The target is a fibronectin type-III domain-containing protein from unclassified Desulfobacterales.

Target sequence: MNLPRIDLIICLGFLIFFPQCGKKAPPAAPEATVPPAVKDLKAETIGDKVLLTWSVLNKGNTLFDGLEHFGVYKSESHISAEICPGCPIPFEHYLDIKLDDPKPARVEGDRIVFPDNIKADHRYAYKVVVYHKSGGVSKDSNIVEFAVGSDQGASAQ

Starting minibinder: NRREEIREKIRMLRYFLRFPEDEYYEYKNEGDGYYKDPETEATIIRNMREALEKLAAAEAELAAA

Backbone model:
Amino acid sequence: MNLPRIDLIICLGFLIFFPQCGKKAPPAAPEATVPPAVKDLKAETIGDKVLLTWSVLNKGNTLFDGLEHFGVYKSESHISAEICPGCPIPFEHYLDIKLDDPKPARVEGDRIVFPDNIKADHRYAYKVVVYHKSGGVSKDSNIVEFAVGSDQGASAQ
Amino acid sequence: NRREEIREKIRMLRYFLRFPEDEYYEYKNEGDGYYKDPETEATIIRNMREALEKLAAAEAELAAA
Repeated sequence: MNLPRIDLIICLGFLIFFPQCGKKAPPAAPEATVPPAVKDLKAETIGDKVLLTWSVLNKGNTLFDGLEHFGVYKSESHISAEICPGCPIPFEHYLDIKLDDPKPARVEGDRIVFPDNIKADHRYAYKVVVYHKSGGVSKDSNIVEFAVGSDQGASAQ
Repeated sequence: NRREEIREKIRMLRYFLRFPEDEYYEYKNEGDGYYKDPETEATIIRNMREALEKLAAAEAELAAA
């Protein structure tokens, strides 16, 4: 019975320094929102161009909220170059497409439409990655691959 | 789904045709004149012609499907 008041005062002192309301407030830090991957990347070759298209929608045919930009990755190699069947495609970052300034791409309804130059006697591969404003990054899209014959690209010479 | 594939090809060809129009406008209006050679103009026109031919073929295929 020597210190019951001192024990209560110490407990109240700790409550002042560590208020219960303050402890309710510390949420976990917000995680970056991981956007869904592009799954419908398509390519159509026409003359010395390729047209790439993909959707930015999941449901409701609207743009994904918080989307910042797309990263376009490209691989280009001469058709005579050796192919390593088990090797990963040597993608390099090519350019970014921002929705507020998408050139050279266009936003056409629920799709991104991106034209690119292609050369005769080359193989191409493309993939796209989505970047969210929160810093979240999607998985890679499906990969589109194609080769350009001499008659398709000859006009660019 | 054969019909959907043809419709998607038509959509892509129509998207594509918007770009040669802009390219031709820039070619005609570029101030330095270096892009006015006949080969550059012929390339732009050939791309447009090829796209229009593919579009007509795809539209005919859709109508037959």

Every structure described here, and every gain, loss or tie in binding, is a computational estimate rather than a measurement.

The first candidate carries E8A and E50K. On the binder's first helix, E8 lies against target K42 and forms salt bridges with it and R111; on the second, E50 touches target I46 and hydrogen-bonds to the G47 backbone. This form is predicted to grip the target less tightly than the starting design, which remains the incumbent. No reliable bound structure emerges. Losing the salt bridges could be responsible, but so could reversing the charge at binder position 50.

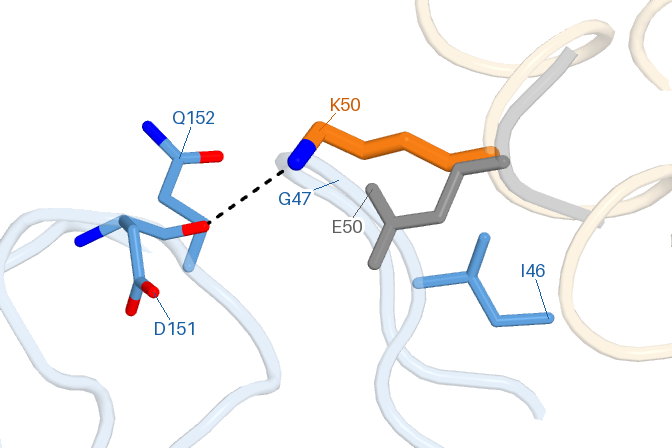
E50K near target I46 and G47, with the old side chain in gray, the new in orange and target residues in blue. Only one of the repeated predictions is pictured each time, with dashes for its possible hydrogen bonds; the text follows the consensus of the predictions, so the two can differ.

Next comes M12V, replacing a first-helix methionine that lies across target K42, A43, E44 and T53. Predicted affinity falls, and the complex cannot be modelled with confidence. Short, branched valine probably lacks the reach to cover this stretch of strands.

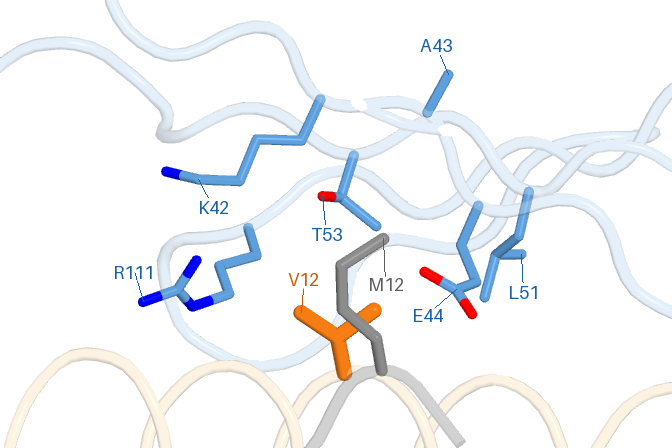
M12V among target K42, A43, E44 and T53.

R18E reverses a first-helix charge that pairs with target E108 but also sits near the like-charged R106. The substitution is likely detrimental to binding, and its placement is uncertain. Repulsion from E108 plausibly outweighs any attraction to R106.

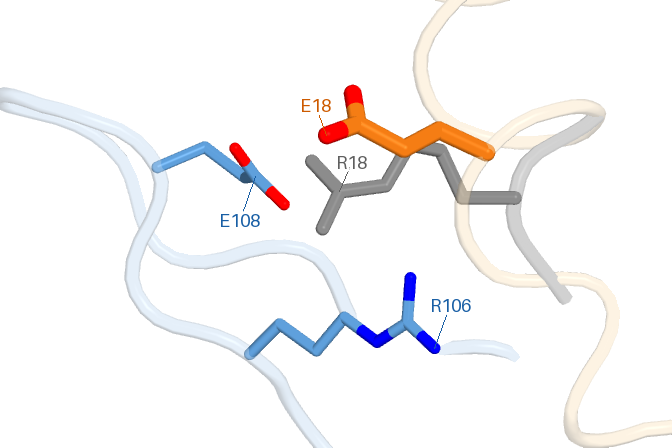
R18E beside target R106 and E108, with the variant laid onto the earlier design's pose.

F16Y is paired with E39L. The binder's F16, on the first helix, rests on target I46, K49 and L51, while E39, on the second, only grazes target S155. Introducing both lowers predicted affinity and leaves no trustworthy pose. A hydroxyl may be unwelcome on this largely nonpolar patch, though E39L could contribute.

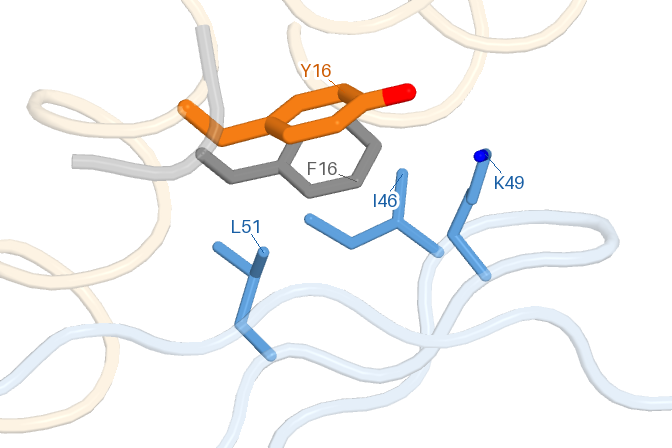
F16Y near target I46, K49 and L51.

Y15S removes a first-helix ring that leans on target E108, R111 and V113. Should the binder carry it, affinity is expected to rise greatly, and this candidate becomes the incumbent. The serine hydrogen-bonds to E108, and binder R18 gains a backbone hydrogen bond with target R106. A small polar group seems to let the helix settle where tyrosine crowded it.

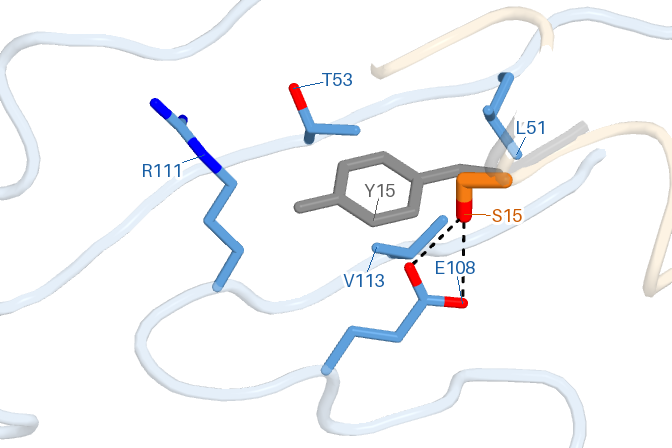
Y15S beside target E108, R111 and V113.

S15V and D22N alter that serine and a first-helix aspartate that forms a salt bridge with target R106. This form is predicted to hold the target less tightly, so the incumbent stays. V15 touches target E108 and V113 without the hydrogen bond, and N22 finds no lasting partner. Either lost polar interaction could explain the decline.

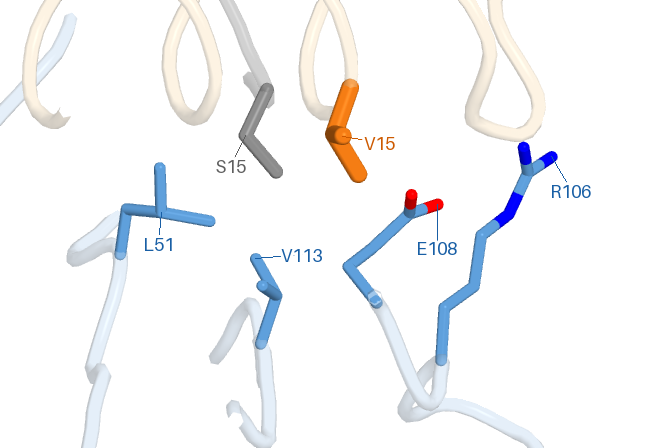
S15V near target E108 and V113.

K9R and D22E lengthen two first-helix side chains while preserving their charges. Binder K9 lies against target E44 and pairs with its charge, as D22 pairs with target R106. Computed affinity falls relative to the incumbent. Both salt bridges survive, but R9 no longer nestles against E44, and binder M12 loses touch with target A43 and E44. Matching charge evidently does not ensure matching fit.

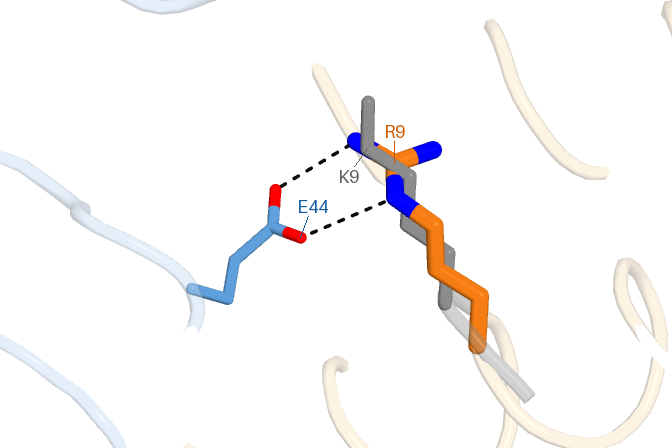
K9R beside target E44.

The next candidate makes K9R alone, again replacing the lysine that meets target E44. It is likely detrimental to binding and is not kept. The salt bridge persists, but binder E8 and M12 trade contact with target K42 for R111. Arginine may nudge the helix out of register, and could account for the preceding loss.

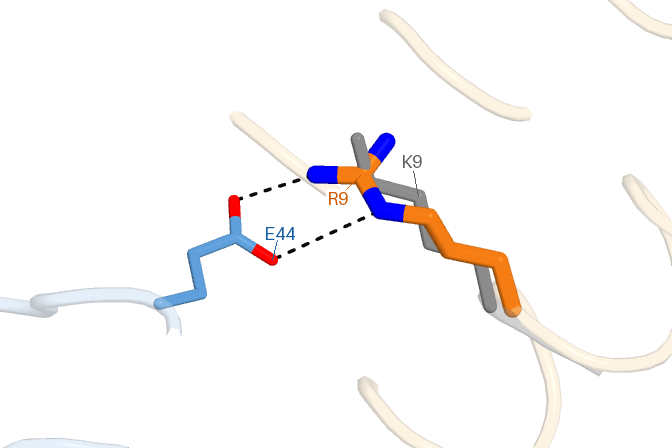
K9R and target E44, with the old binder laid onto the new pose.

D22E now accompanies P20L, which replaces a first-helix proline with no persistent target contact. Introducing the pair raises predicted affinity, giving a new incumbent. E22 retains the bridge to target R106, and L20 just brushes target K49. Binder F16 spreads onto target E44, T45 and V50, while binder K9 lets go of E44. Removing proline may regularize the helix, but neither substitution is tested alone.

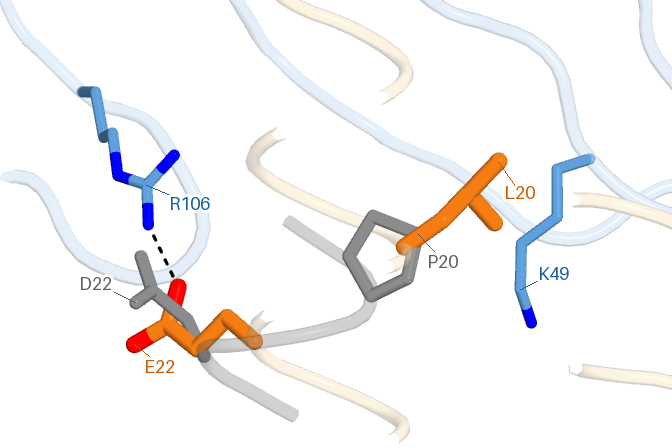
D22E and P20L with target R106 and K49.

R11E is combined with K54Q. Binder R11, on the first helix, lies against target R111 despite their like charges. K54, on the second, bridges to target E44, hydrogen-bonds to the T45 backbone and touches I46. With both substitutions, affinity is expected to drop sharply, and the incumbent stands. E11 finds no stable partner, and Q54 retains only I46. Losing the lysine's polar anchoring is a plausible cause, although R11 may also contribute more than its charge suggests.

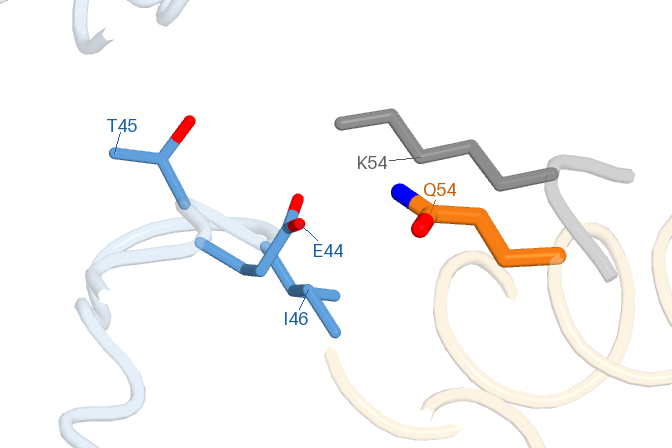
K54Q near target E44, T45 and I46.

F16M and E53R follow. The binder's F16 now covers target E44 through I46 and K49 through L51, while E53, on the second helix, has no regular partner. This form is predicted to grip more tightly and becomes the incumbent. M16 keeps I46, K49, V50 and L51, R53 stays free of the target, and binder N47 and A51 close onto target I46. Flexible methionine may let the second helix approach, though the charge reversal could also help.

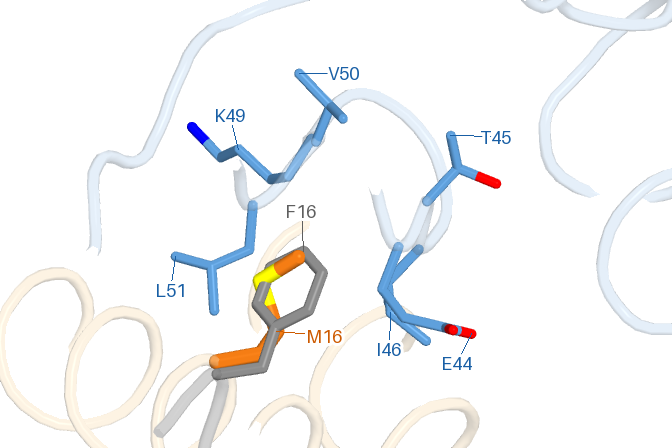
F16M among target I46, K49, V50 and L51.

N1S and N29H change the binder's N-terminal residue and a first-helix position, neither in sustained contact with the target. Predicted affinity stays about level, and the incumbent is retained. The new side chains are equally uninvolved, which probably explains the tie.

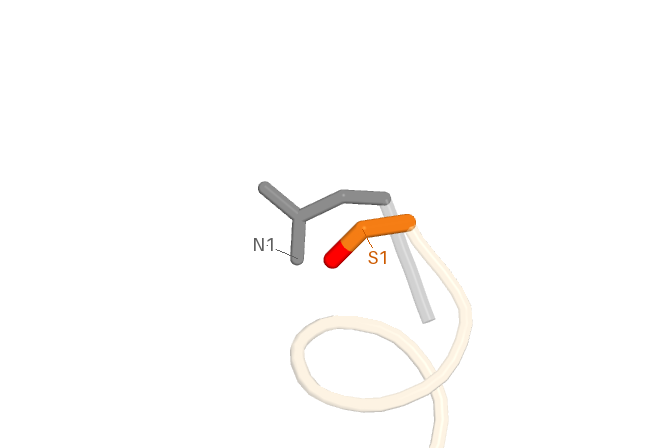
N1S, with no target residue close enough to draw.

E8W and E50W replace two glutamates: binder E8 touches target K42 and bridges to R111, and E50 rests on target I46. Together they are likely very detrimental to binding, and are dropped. W8 keeps K42 but cannot form the salt bridge, W50 leaves I46 for target G47, Q152 and G153, and binder M12 loses target K42, A43 and E44. The bulky rings appear to disturb the existing fit.

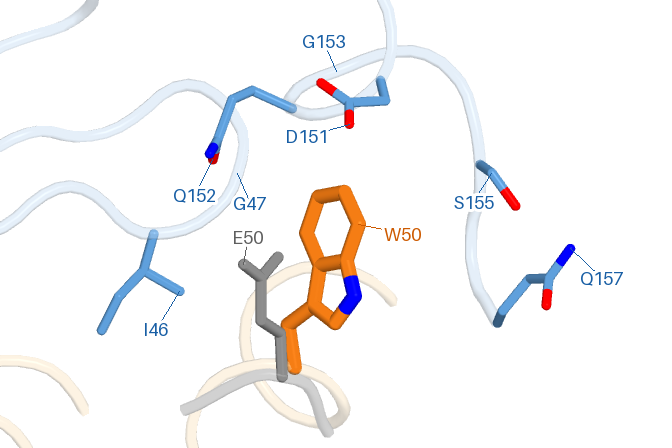
E50W near target I46, G47, Q152 and G153.

A65L changes the binder's last residue, which has no steady contact with the target. Introducing it leaves predicted affinity essentially unchanged, and the incumbent remains. Leucine also finds no partner, so its extra nonpolar surface presumably goes unused.

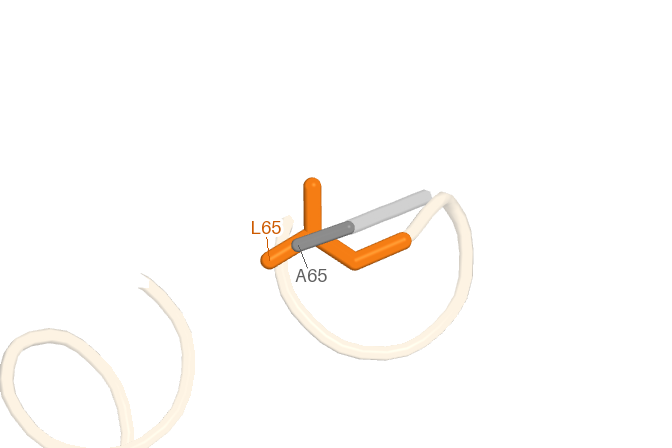
A65L, with no target residue within drawing range.

M12L and E22Q replace the binder's methionine across target K42, A43, E44 and T53 and its acid opposite target R106. Should the binder carry both, affinity is expected to fall below the incumbent's. L12 reaches only T53, and neutral Q22 merely skims R106. Reduced coverage and the lost salt bridge are both credible causes.

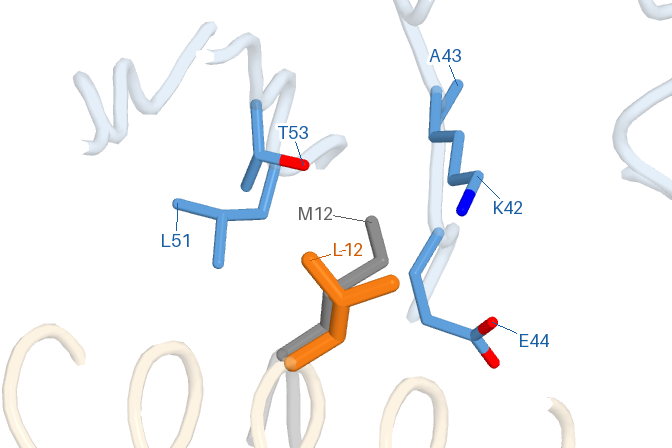
M12L among target K42, A43, E44 and T53.

M12F changes the same methionine, alongside F19L at a first-helix ring seated on target L51, R106, V113 and P115. This form is predicted to grip far less tightly and is set aside. F12 meets only target E44 and L51, L19 loses V113, and binder M16 and N47 slip off target V50 and I46, respectively. A rigid ring may fit poorly at one site while leucine underfills the other.

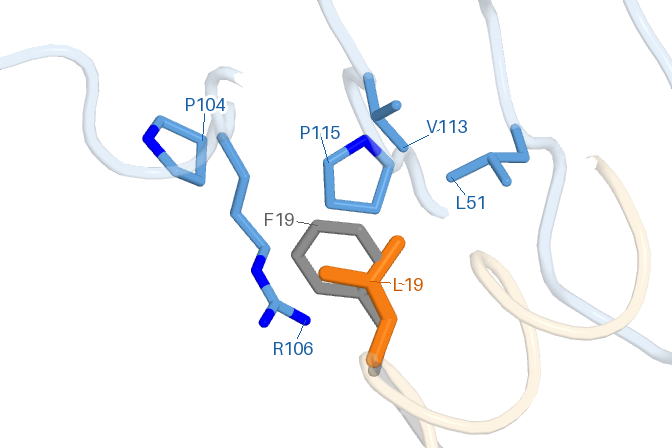
F19L among target L51, R106, V113 and P115.

E50W and A51F enlarge neighboring second-helix residues that both touch target I46. Computed affinity falls steeply relative to the incumbent, and no dependable pose is found. There is probably too little room around I46 for these rings, though their separate effects are unknown.

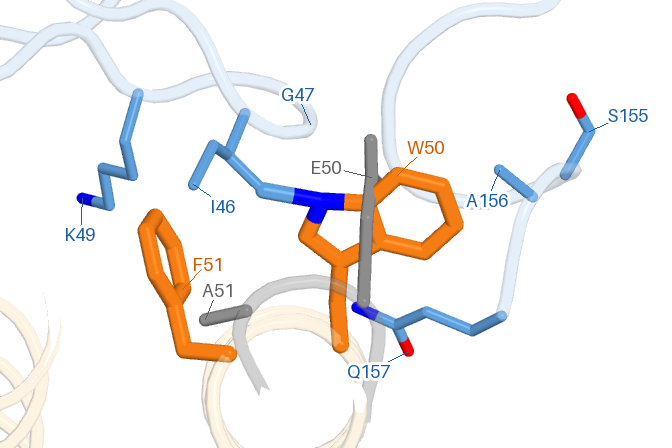
E50W and A51F near target I46, G47 and K49.

The best design overall carries Y15S, F16M, P20L, D22E and E53R. It has a confidently modelled interface and is predicted to bind far better than the starting design.

Final sequence: NRREEIREKIRMLRSMLRFLEEEYYEYKNEGDGYYKDPETEATIIRNMREALRKLAAAEAELAAA

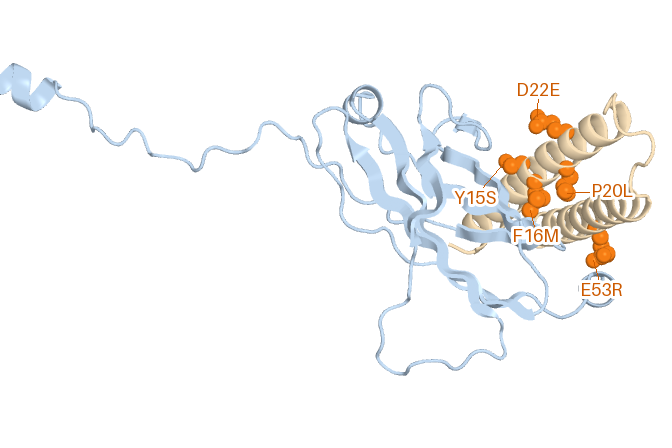
The final complex, with the target in pale blue, the binder in pale orange and side chains that differ from the start as orange spheres.

For this target, the predictions favor a first helix that lays well-fitted nonpolar side chains across the strands: methionine at binder position 12 over target K42 to E44 and T53, methionine at 16 over I46 and K49 to L51, and phenylalanine at 19 over L51, R106, V113 and P115. The clearest single gain comes from a small hydrogen-bonding serine at binder position 15, facing target E108. Leucine in place of proline at 20 and arginine at 53 accompany gains, but have no established role.

Around this core, the favored designs offer complementary charges: binder E8 to target R111, R18 to E108, E22 to R106, E23 to K49 and K54 to E44. On the second helix, binder N47, E50, A51 and K54 gather around target I46, with N47 also hydrogen-bonding to target D48.

The predictions argue against valine at binder position 12, arginine at 9 and charge reversal at 18. Less directly, since these changes come in pairs, they discourage leucine or phenylalanine at 12, tyrosine at 16, leucine at 19, large aromatics at 8, 50 and 51, and neutral replacements at 22 and 54. Substitutions at the binder's ends make little predicted difference.